The surface our binder covers is a groove-like stretch of the target, made of two helices, the edge of a strand, and the loops between them. The helical part mixes greasy residues with acidic ones, and the strand offers its backbone for pairing. The target is the DHHA1 domain-containing protein from Mycoplasmatota, and the binder is an 86-residue minibinder. Everything I report, structures and outcomes alike, was computed by prediction and judged at the modelled interface; nothing was measured.

Here is the target sequence: MAYYDKVVPTDVVSMAADEILRTAGRKAAFVIAKMSDEKGYKLSARGIETNVQVIAEAVGGGGHFASAAARTKEPLKVFVENIRQAIIDKKEG
And here is the design we started from: SNYEAIKLIALATFAALPKEDEELAKEVAVRVIRRLAKKLGDVSDEEIEELIKLIEDDPEEAVEIAEEQEKEDGPVYVIVVDDDEQ

Computed backbone of the complex, before any changes:
């Protein structure tokens, strides 16, 4: 059976986050992609002088200050909203 | 395919950057395309040029495609946060 493949490899997700951030200067970048088996989503987060570990931890992941990851079985919209809320919470707190 | 993966991420990246800095958004998207193509391989120069031309020559279409990808259960989503503190 032939059909359109829309799954992004995990290494590509991580590299994209890093490349975005290097071009954008002092930013954080969050790249979310469907995992290869379509059982959920993976987040790769990168920051420059920005704590992305706290944001990843808020959505069930972890990592290091400027380099973190998370996974979820939730729908994309829910995962994205939780990440955005964590970003807002970090800025307020 | 590697081309499809690169296209998904590059268009999501382009759409995630501020519209008022369209030239920066194009530059970032092109860099993502080239970096990922070099790493993954198995992507032709013609495929790379086609994607770059879409973003550079037809940025409104590029955004529309990215917005379709952001539908419920879409394959990719990108968030870019500006840190304006020095």
């Amino acid at each position: 059976m032939a059909y359109y493949d829309k799954v992004v490899p995990t290494d590509v997700v991580s590299m994209a986050a890093d490349e975005i951030l290097r071009t954008a200067g002092r930013k954080a970048a969050f790249v979310i992609a469907k995992m290869s088996d379509e059982k959920g989503y993976k987040l790769s987060a990168r920051g420059i002088e920005t704590n992305v570990q706290v944001i990843a931890e808020a959505v069930g992941g972890g990592g290091h200050f400027a380099s973190a990851a998370a996974r979820t079985k939730e729908p994309l919209k829910v995962f994205v909203e939780n990440i955005r809320q964590a970003i807002i919470d970090k800025k307020e707190g | 395919s590697n081309y499809e993966a690169i296209k998904l991420i590059a268009l999501a990246t382009f759409a995630a950057l501020p519209k008022e800095d369209e030239e920066l958004a194009k530059e970032v998207a092109v860099r993502v395309i080239r970096r990922l193509a070099k790493k993954l391989g198995d992507v032709s120069d013609e495929e790379i040029e086609e994607l770059i031309k879409l973003i550079e020559d037809d940025p409104e279409e590029a955004v529309e495609i990215a917005e379709e990808q952001e539908k419920e259960d879409g394959p990719v989503y990108v968030i870019v946060v500006d840190d304006d503190e020095q």

In that starting model, the binder's helix 1 set L8 and I9 against the target's V8, and helix 2 ran along the target's V12, M15 and E19. The binder's strand, from V76 to V81, paired with the target strand around F30 and I32. Each trial was compared with the best design so far, which I'll call the reference.

The first trial combined R31K, R35M and D82Q. On helix 2, R31 packed against the target's E19 and T23, while R35 packed on M15 and E19 and formed salt bridges with D18 and E19. D82, in the loop after the strand, only grazed R26 and K27. Bearing these three substitutions, the binder was predicted to bind the target with essentially unchanged strength, so the reference stayed. K31 and M35 kept the packing, though M35 gave up the salt bridges, and Q82 now leaned on R26. Perhaps the retained packing made up for the lost charge pairing.

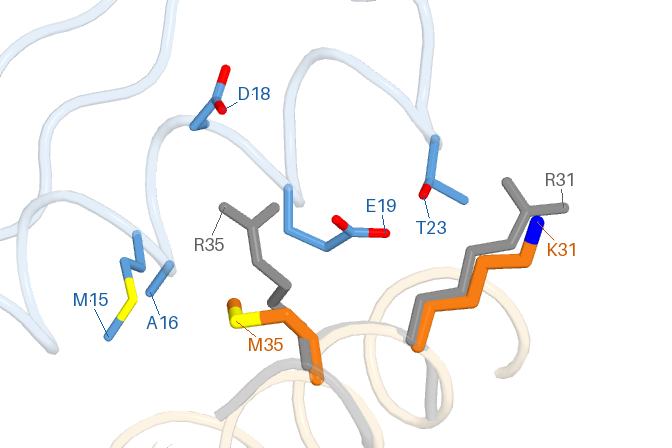
R35M and R31K beside the target's M15, D18, E19 and T23, with old side chains in gray, new ones in orange and target residues in blue. Here and below, any dashes link polar atoms that lie close in one sampled model; the text counts only contacts that most of the models share.

Another trial joined T13K, L36F and E85R. T13, on helix 1, packed on the target's I20; L36, on helix 2, packed on V12 and M15; E85, in the tail, had no lasting contact. Binder with T13K, L36F and E85R — a far weaker predicted hit than the running best. The reference held. The model found no trustworthy placement, so there were no new contacts to read. A charged lysine facing greasy I20 may have hurt, but the three mutations can't be separated.

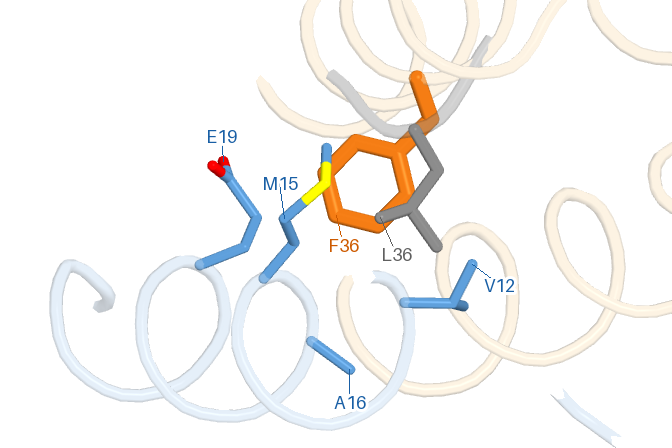
L36F on helix 2, near the target's V12, M15, A16 and E19.

Then came K39Y, alone. K39 sat toward the end of helix 2 and packed on the target's M15. Entry for the K39Y variant of this binder. Verdict: improved binder, by prediction. Y39 became part of the reference. The tyrosine still packed on M15, but also packed on D11 and hydrogen-bonded to it. The likely reason is that a tyrosine brings both an aromatic ring for the methionine and a polar hydroxyl for the aspartate.

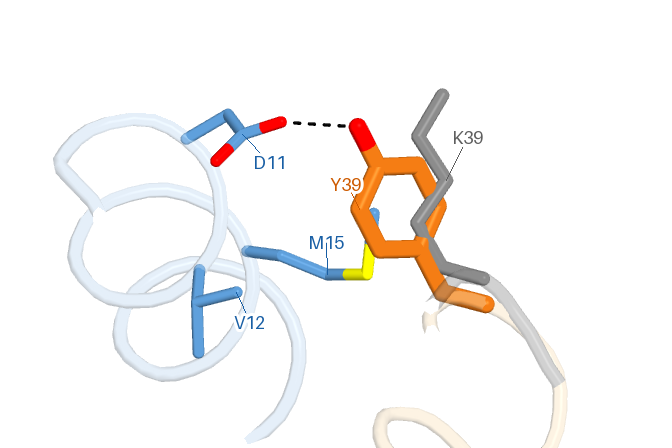
K39Y on helix 2, facing the target's D11, V12 and M15.

With Y39 in place, a trial brought together E4W, T13R and D83Q. E4, early in helix 1, lay near the target's D5, a like charge. T13 packed on I20. D83, in the loop past the strand, paired backbone to backbone with G25 and packed on G25 and K27. As far as predicted binding to the target goes, the trio was strongly detrimental, and the reference was kept. Again no dependable pose emerged. Arginine at 13 would put a charge against I20, as lysine had, which may be part of the trouble, but its two partners share the suspicion.

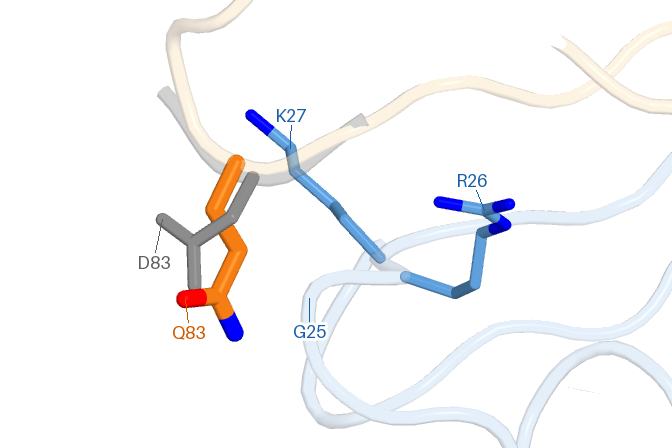
D83Q in the loop after the strand, near the target's G25, R26 and K27.

R31K was also tried by itself. In the current reference, R31 packed on the target's E19, formed a salt bridge with it, and hydrogen-bonded to T23. Bearing the R31K substitution, the binder was predicted to bind with about the same strength, and the reference didn't change. K31 packed on E19 and T23 without the salt bridge or the hydrogen bond. Lysine keeps the positive charge beside E19, which probably explains why so little changed.

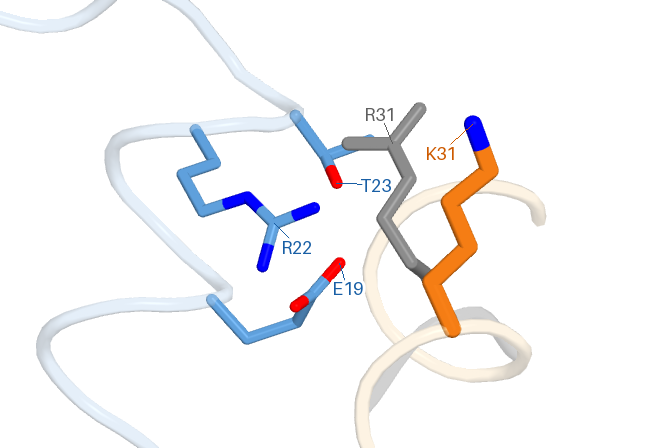
R31K on helix 2, beside the target's E19, R22 and T23.

At the loop after the strand, the mutation was D82G. D82 packed on the target's R26 and formed a salt bridge with it. Binder with D82G — a predicted hit comparable to the running best, so D82 stayed. Glycine, having no side chain, left only faint contact with G25, R26 and K27. The salt bridge seems to have contributed little, perhaps because this loop is less critical than the strand before it.

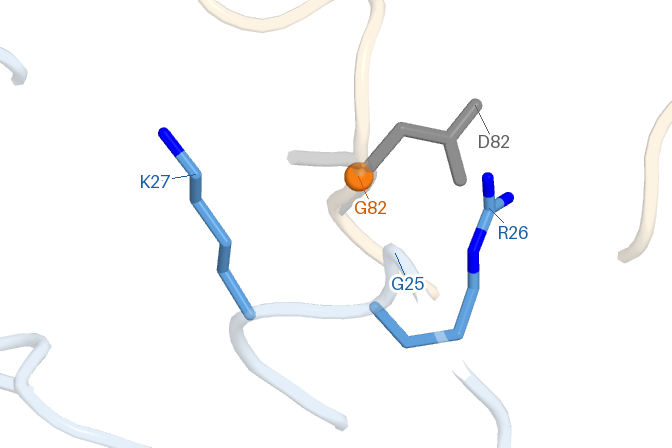
D82G in the loop, near the target's G25, R26 and K27.

The following trial paired a return to lysine, Y39K, with L8P and V81W. L8 on helix 1 packed on the target's K6. Y39 packed on D11 and M15 and hydrogen-bonded to D11. V81, closing the strand, paired with the backbone of K27 and A28 and packed on A28 and I87. Entry for the L8P, Y39K, V81W variant of this binder. Verdict: equivalent binder, as modelled, and not carried forward. P8 lost its contact and K39 made a salt bridge with D11. W81 kept the pairing and spread over F30, T50, I55, I87 and K90, among others. The large aromatic surface may have offset losses elsewhere, but the trial can't show that.

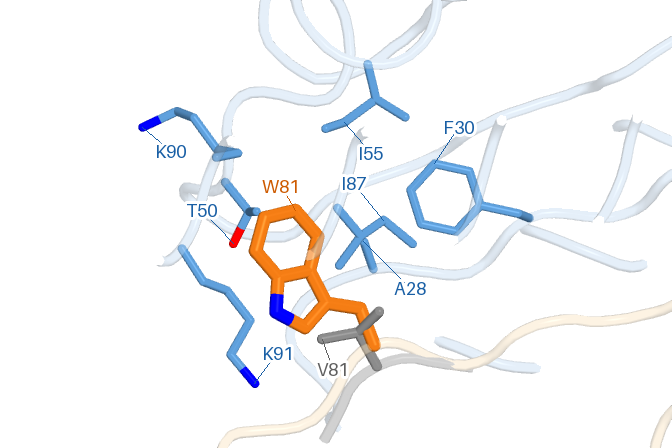
V81W at the end of the strand, among the target's A28, F30, T50, I55, I87, K90 and K91.

Two strand positions changed together in Y77M and I79Y. Y77 paired with the target's I32, packed on I32, L76 and V80, and hydrogen-bonded to R84. I79 paired with F30 and packed on F30, I83 and R84. As far as predicted binding to the target goes, the pair was strongly detrimental; the reference remained. Both backbone pairings survived, but M77 kept packing only on L76. Y79 turned to I32 and V80, with a hydrogen bond to R84, and lost its packing on F30 and I83. That suggests the side chains here matter as well as the backbone, though not which swap cost more.

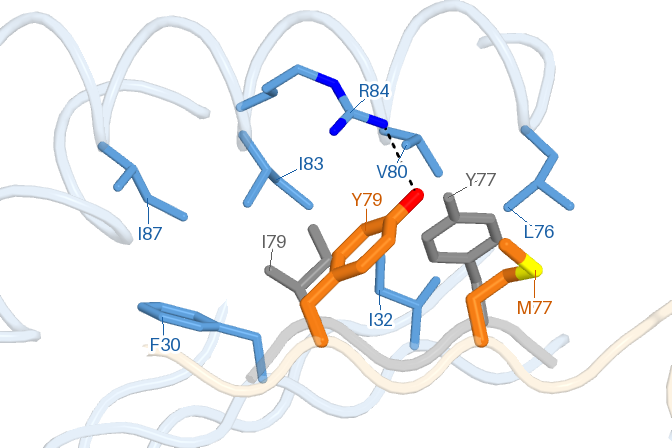
Y77M and I79Y on the strand, near the target's F30, I32, L76, V80, I83 and R84.

On helix 1, A15R was tested alone. A15 had no steady contact with the target. Bearing the A15R substitution, the binder was predicted to bind the target more strongly, and R15 entered the reference. The contacts don't explain it: R15 came near the target's R84, a like charge, and P75 of the binder lost its packing on the target's K6.

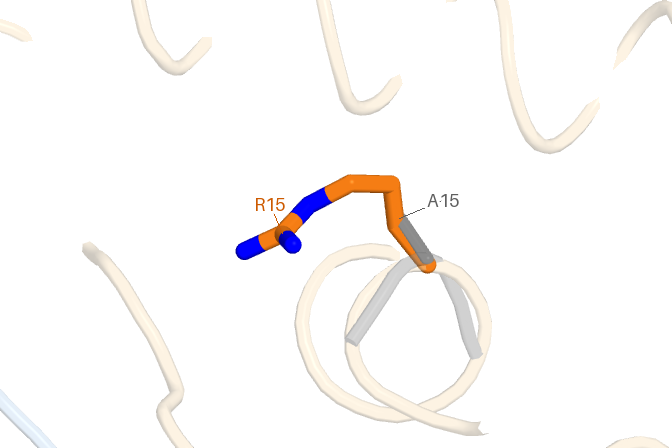
A15R on helix 1, with no target residue close enough to be drawn.

E70A and D82R came as a pair. E70, on helix 4, just brushed the target's L76; D82 packed on R26 and formed a salt bridge with it. Binder with E70A and D82R — a predicted hit level with the running best, so neither was kept. A70 touched nothing steadily. R82 still packed on R26 despite the matching charge, which suggests that an acid at 82 isn't essential.

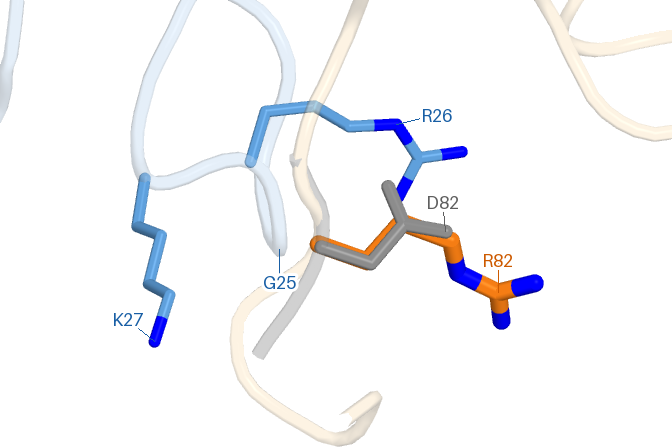
D82R in the loop, near the target's G25, R26 and K27.

Next to the strand, G74I was combined with A5E. A5, on helix 1, lightly touched the target's V8, and the backbone of G74, in the loop before the strand, hydrogen-bonded to Y41. Entry for the A5E, G74I variant of this binder. Verdict: badly impaired binder, by prediction. The reference stood. Yet E5 packed on K6, and I74 kept its backbone hydrogen bond. The listed contacts don't account for the fall, and neither mutation can be blamed alone.

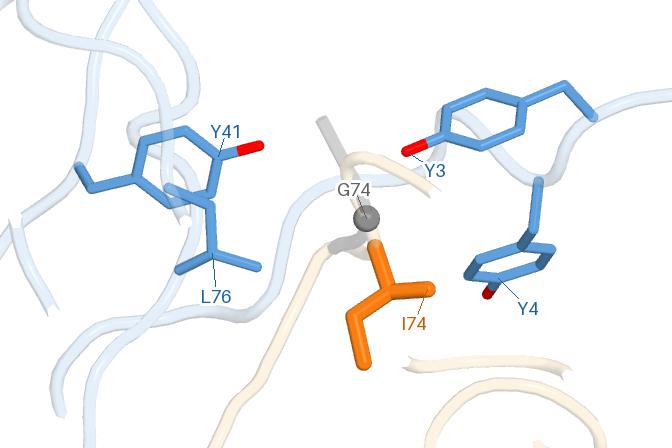
G74I in the loop before the strand, near the target's Y3, Y4, Y41 and L76.

At the very end of the chain, Q86Y replaced a glutamine that barely reached the target's K91. As far as predicted binding to the target goes, Q86Y was neutral, and Q86 stayed. Y86 packed on T50, I87 and K90, and its side chain hydrogen-bonded to the backbone of N51. New contacts at a chain end may add little if the tail is loosely held.

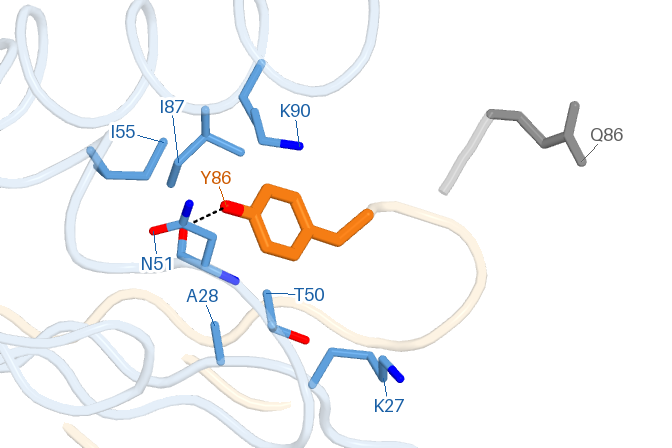
Q86Y at the chain end, near the target's T50, N51, I87 and K90, with the old binder laid onto the new pose.

R35M then returned as a single mutation. R35 packed on the target's M15 and E19, with a salt bridge to E19 and a like charge nearby at R22. Bearing the R35M substitution, the binder was predicted to bind with roughly unchanged strength, so R35 remained. M35 kept packing on M15 and E19. Losing the attraction to E19 may have been balanced by losing the repulsion from R22.

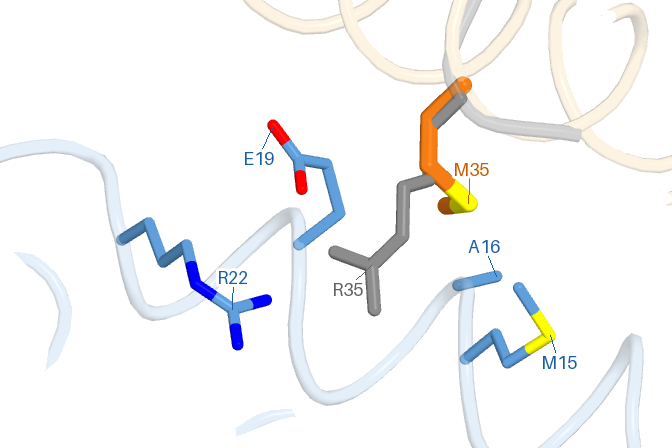
R35M on helix 2, beside the target's M15, A16, E19 and R22.

At position 5 on helix 1, the mutation was A5M, where alanine only skimmed the target's V8. Binder with A5M — a predicted hit comparable to the running best; alanine was retained. M5 packed on V8, P9 and V12. A longer greasy side chain evidently fits this patch in the model, but the added contact brought no clear gain.

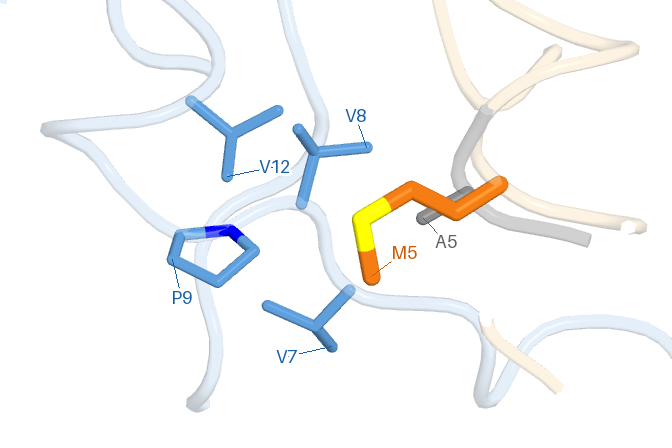
A5M on helix 1, near the target's V7, V8, P9 and V12.

R31K came back, now with E4M. E4 lightly touched the target's K6, and R31 packed on E19, with a salt bridge there and a hydrogen bond to T23. Entry for the E4M, R31K variant of this binder. Verdict: improved binder, by prediction, and both mutations joined the reference. M4 had no steady contact, and K31 packed on E19. Nearby, the binder's E27 now packed on T23. Since R31K alone had been neutral, E4M or the combination may matter, but the contacts don't show how.

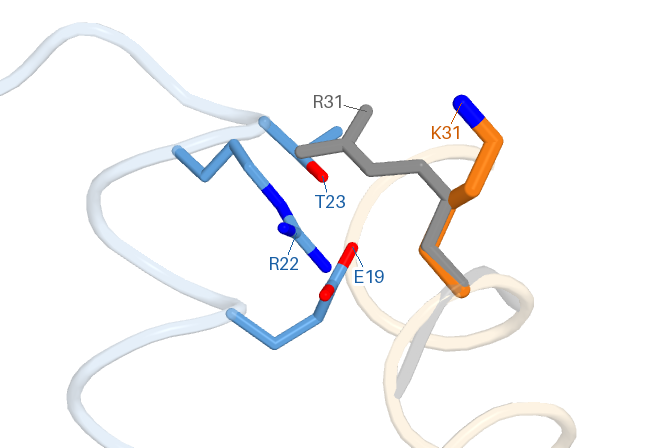
R31K on helix 2, beside the target's E19, R22 and T23.

In the loop before the strand, D73N changed a residue whose backbone hydrogen-bonded to the target's K34 and Y41. As far as predicted binding to the target goes, D73N was neutral, and D73 stayed. N73 kept both hydrogen bonds. That fits, since the backbone makes them and the side chain doesn't.

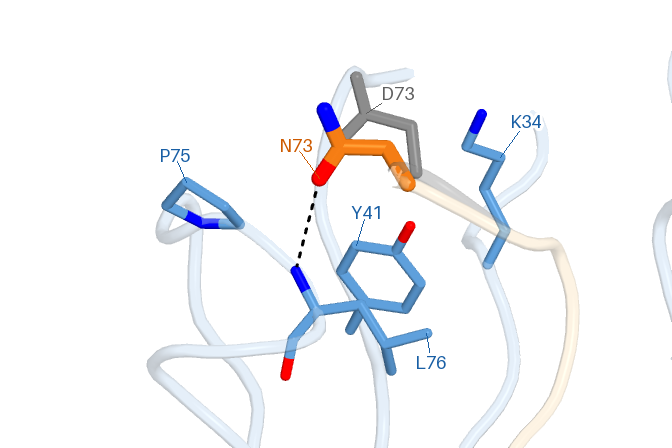
D73N in the loop before the strand, near the target's K34, Y41, P75 and L76.

One trial combined N2H, E22L and E27K. N2, ahead of helix 1, and E22, on helix 2, had no steady contact, while E27, also on helix 2, packed on the target's T23. Bearing the N2H, E22L and E27K substitutions, the binder was predicted to bind the target more strongly, and all three were carried forward. H2 packed on P9, L22 still touched nothing steadily, and K27 kept T23. The new contact at P9 may have helped, but no trial separates the three.

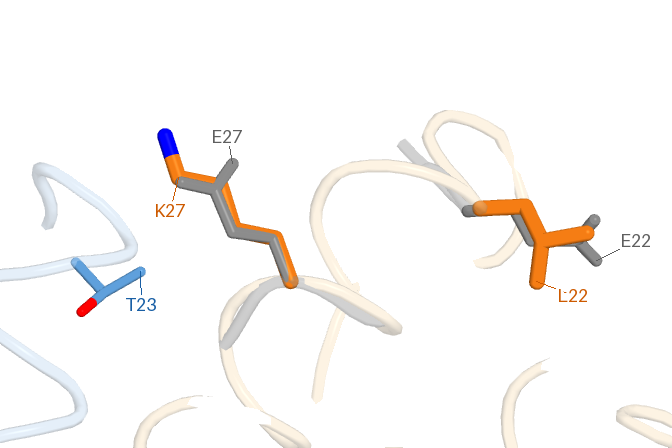
E27K and E22L on helix 2, near the target's T23.

That last design was the best overall, predicted to be far better than the start. It carried N2H, E4M, A15R, E22L, E27K, R31K and K39Y: SHYMAIKLIALATFRALPKEDLELAKKVAVKVIRRLAKYLGDVSDEEIEELIKLIEDDPEEAVEIAEEQEKEDGPVYVIVVDDDEQ

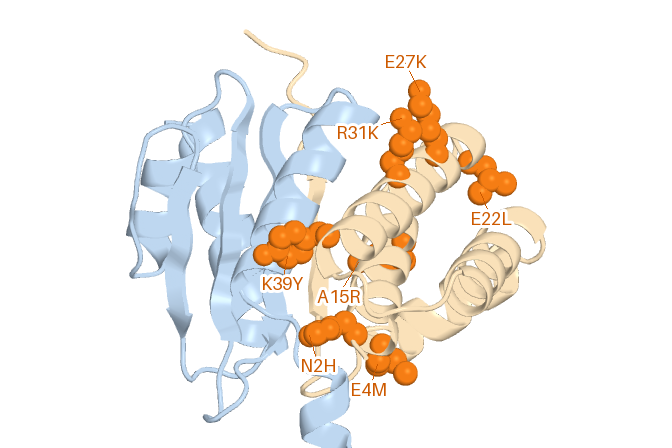
The whole final complex, target in pale blue and binder in pale orange, with the side chains that differ from the start as orange spheres.

So what does this target want from a binder? The predictions favor a strand that pairs with the target's A28, F30 and I32, carrying Y77 and I79 as they are; changing both together was costly. On helix 2, they favor greasy residues at 28, 32, 36 and 40, and a tyrosine at 39 to meet D11 and M15, the clearest contact-based gain we saw. Position 31 accepted arginine or lysine beside E19, and 35 accepted arginine or methionine. On helix 1, A15R helped for reasons the contacts don't reveal.

Some places looked forgiving: 82 took several kinds of side chain, 73 took asparagine, and extra bulk at 5 or 86 gained nothing clear. As for what to avoid, be wary of a positive charge at 13, facing I20, and of replacing G74. Both cautions come from trials with several mutations, so hold them loosely. And don't count contacts alone: some mutations added them without a predicted gain, while others helped without touching the target.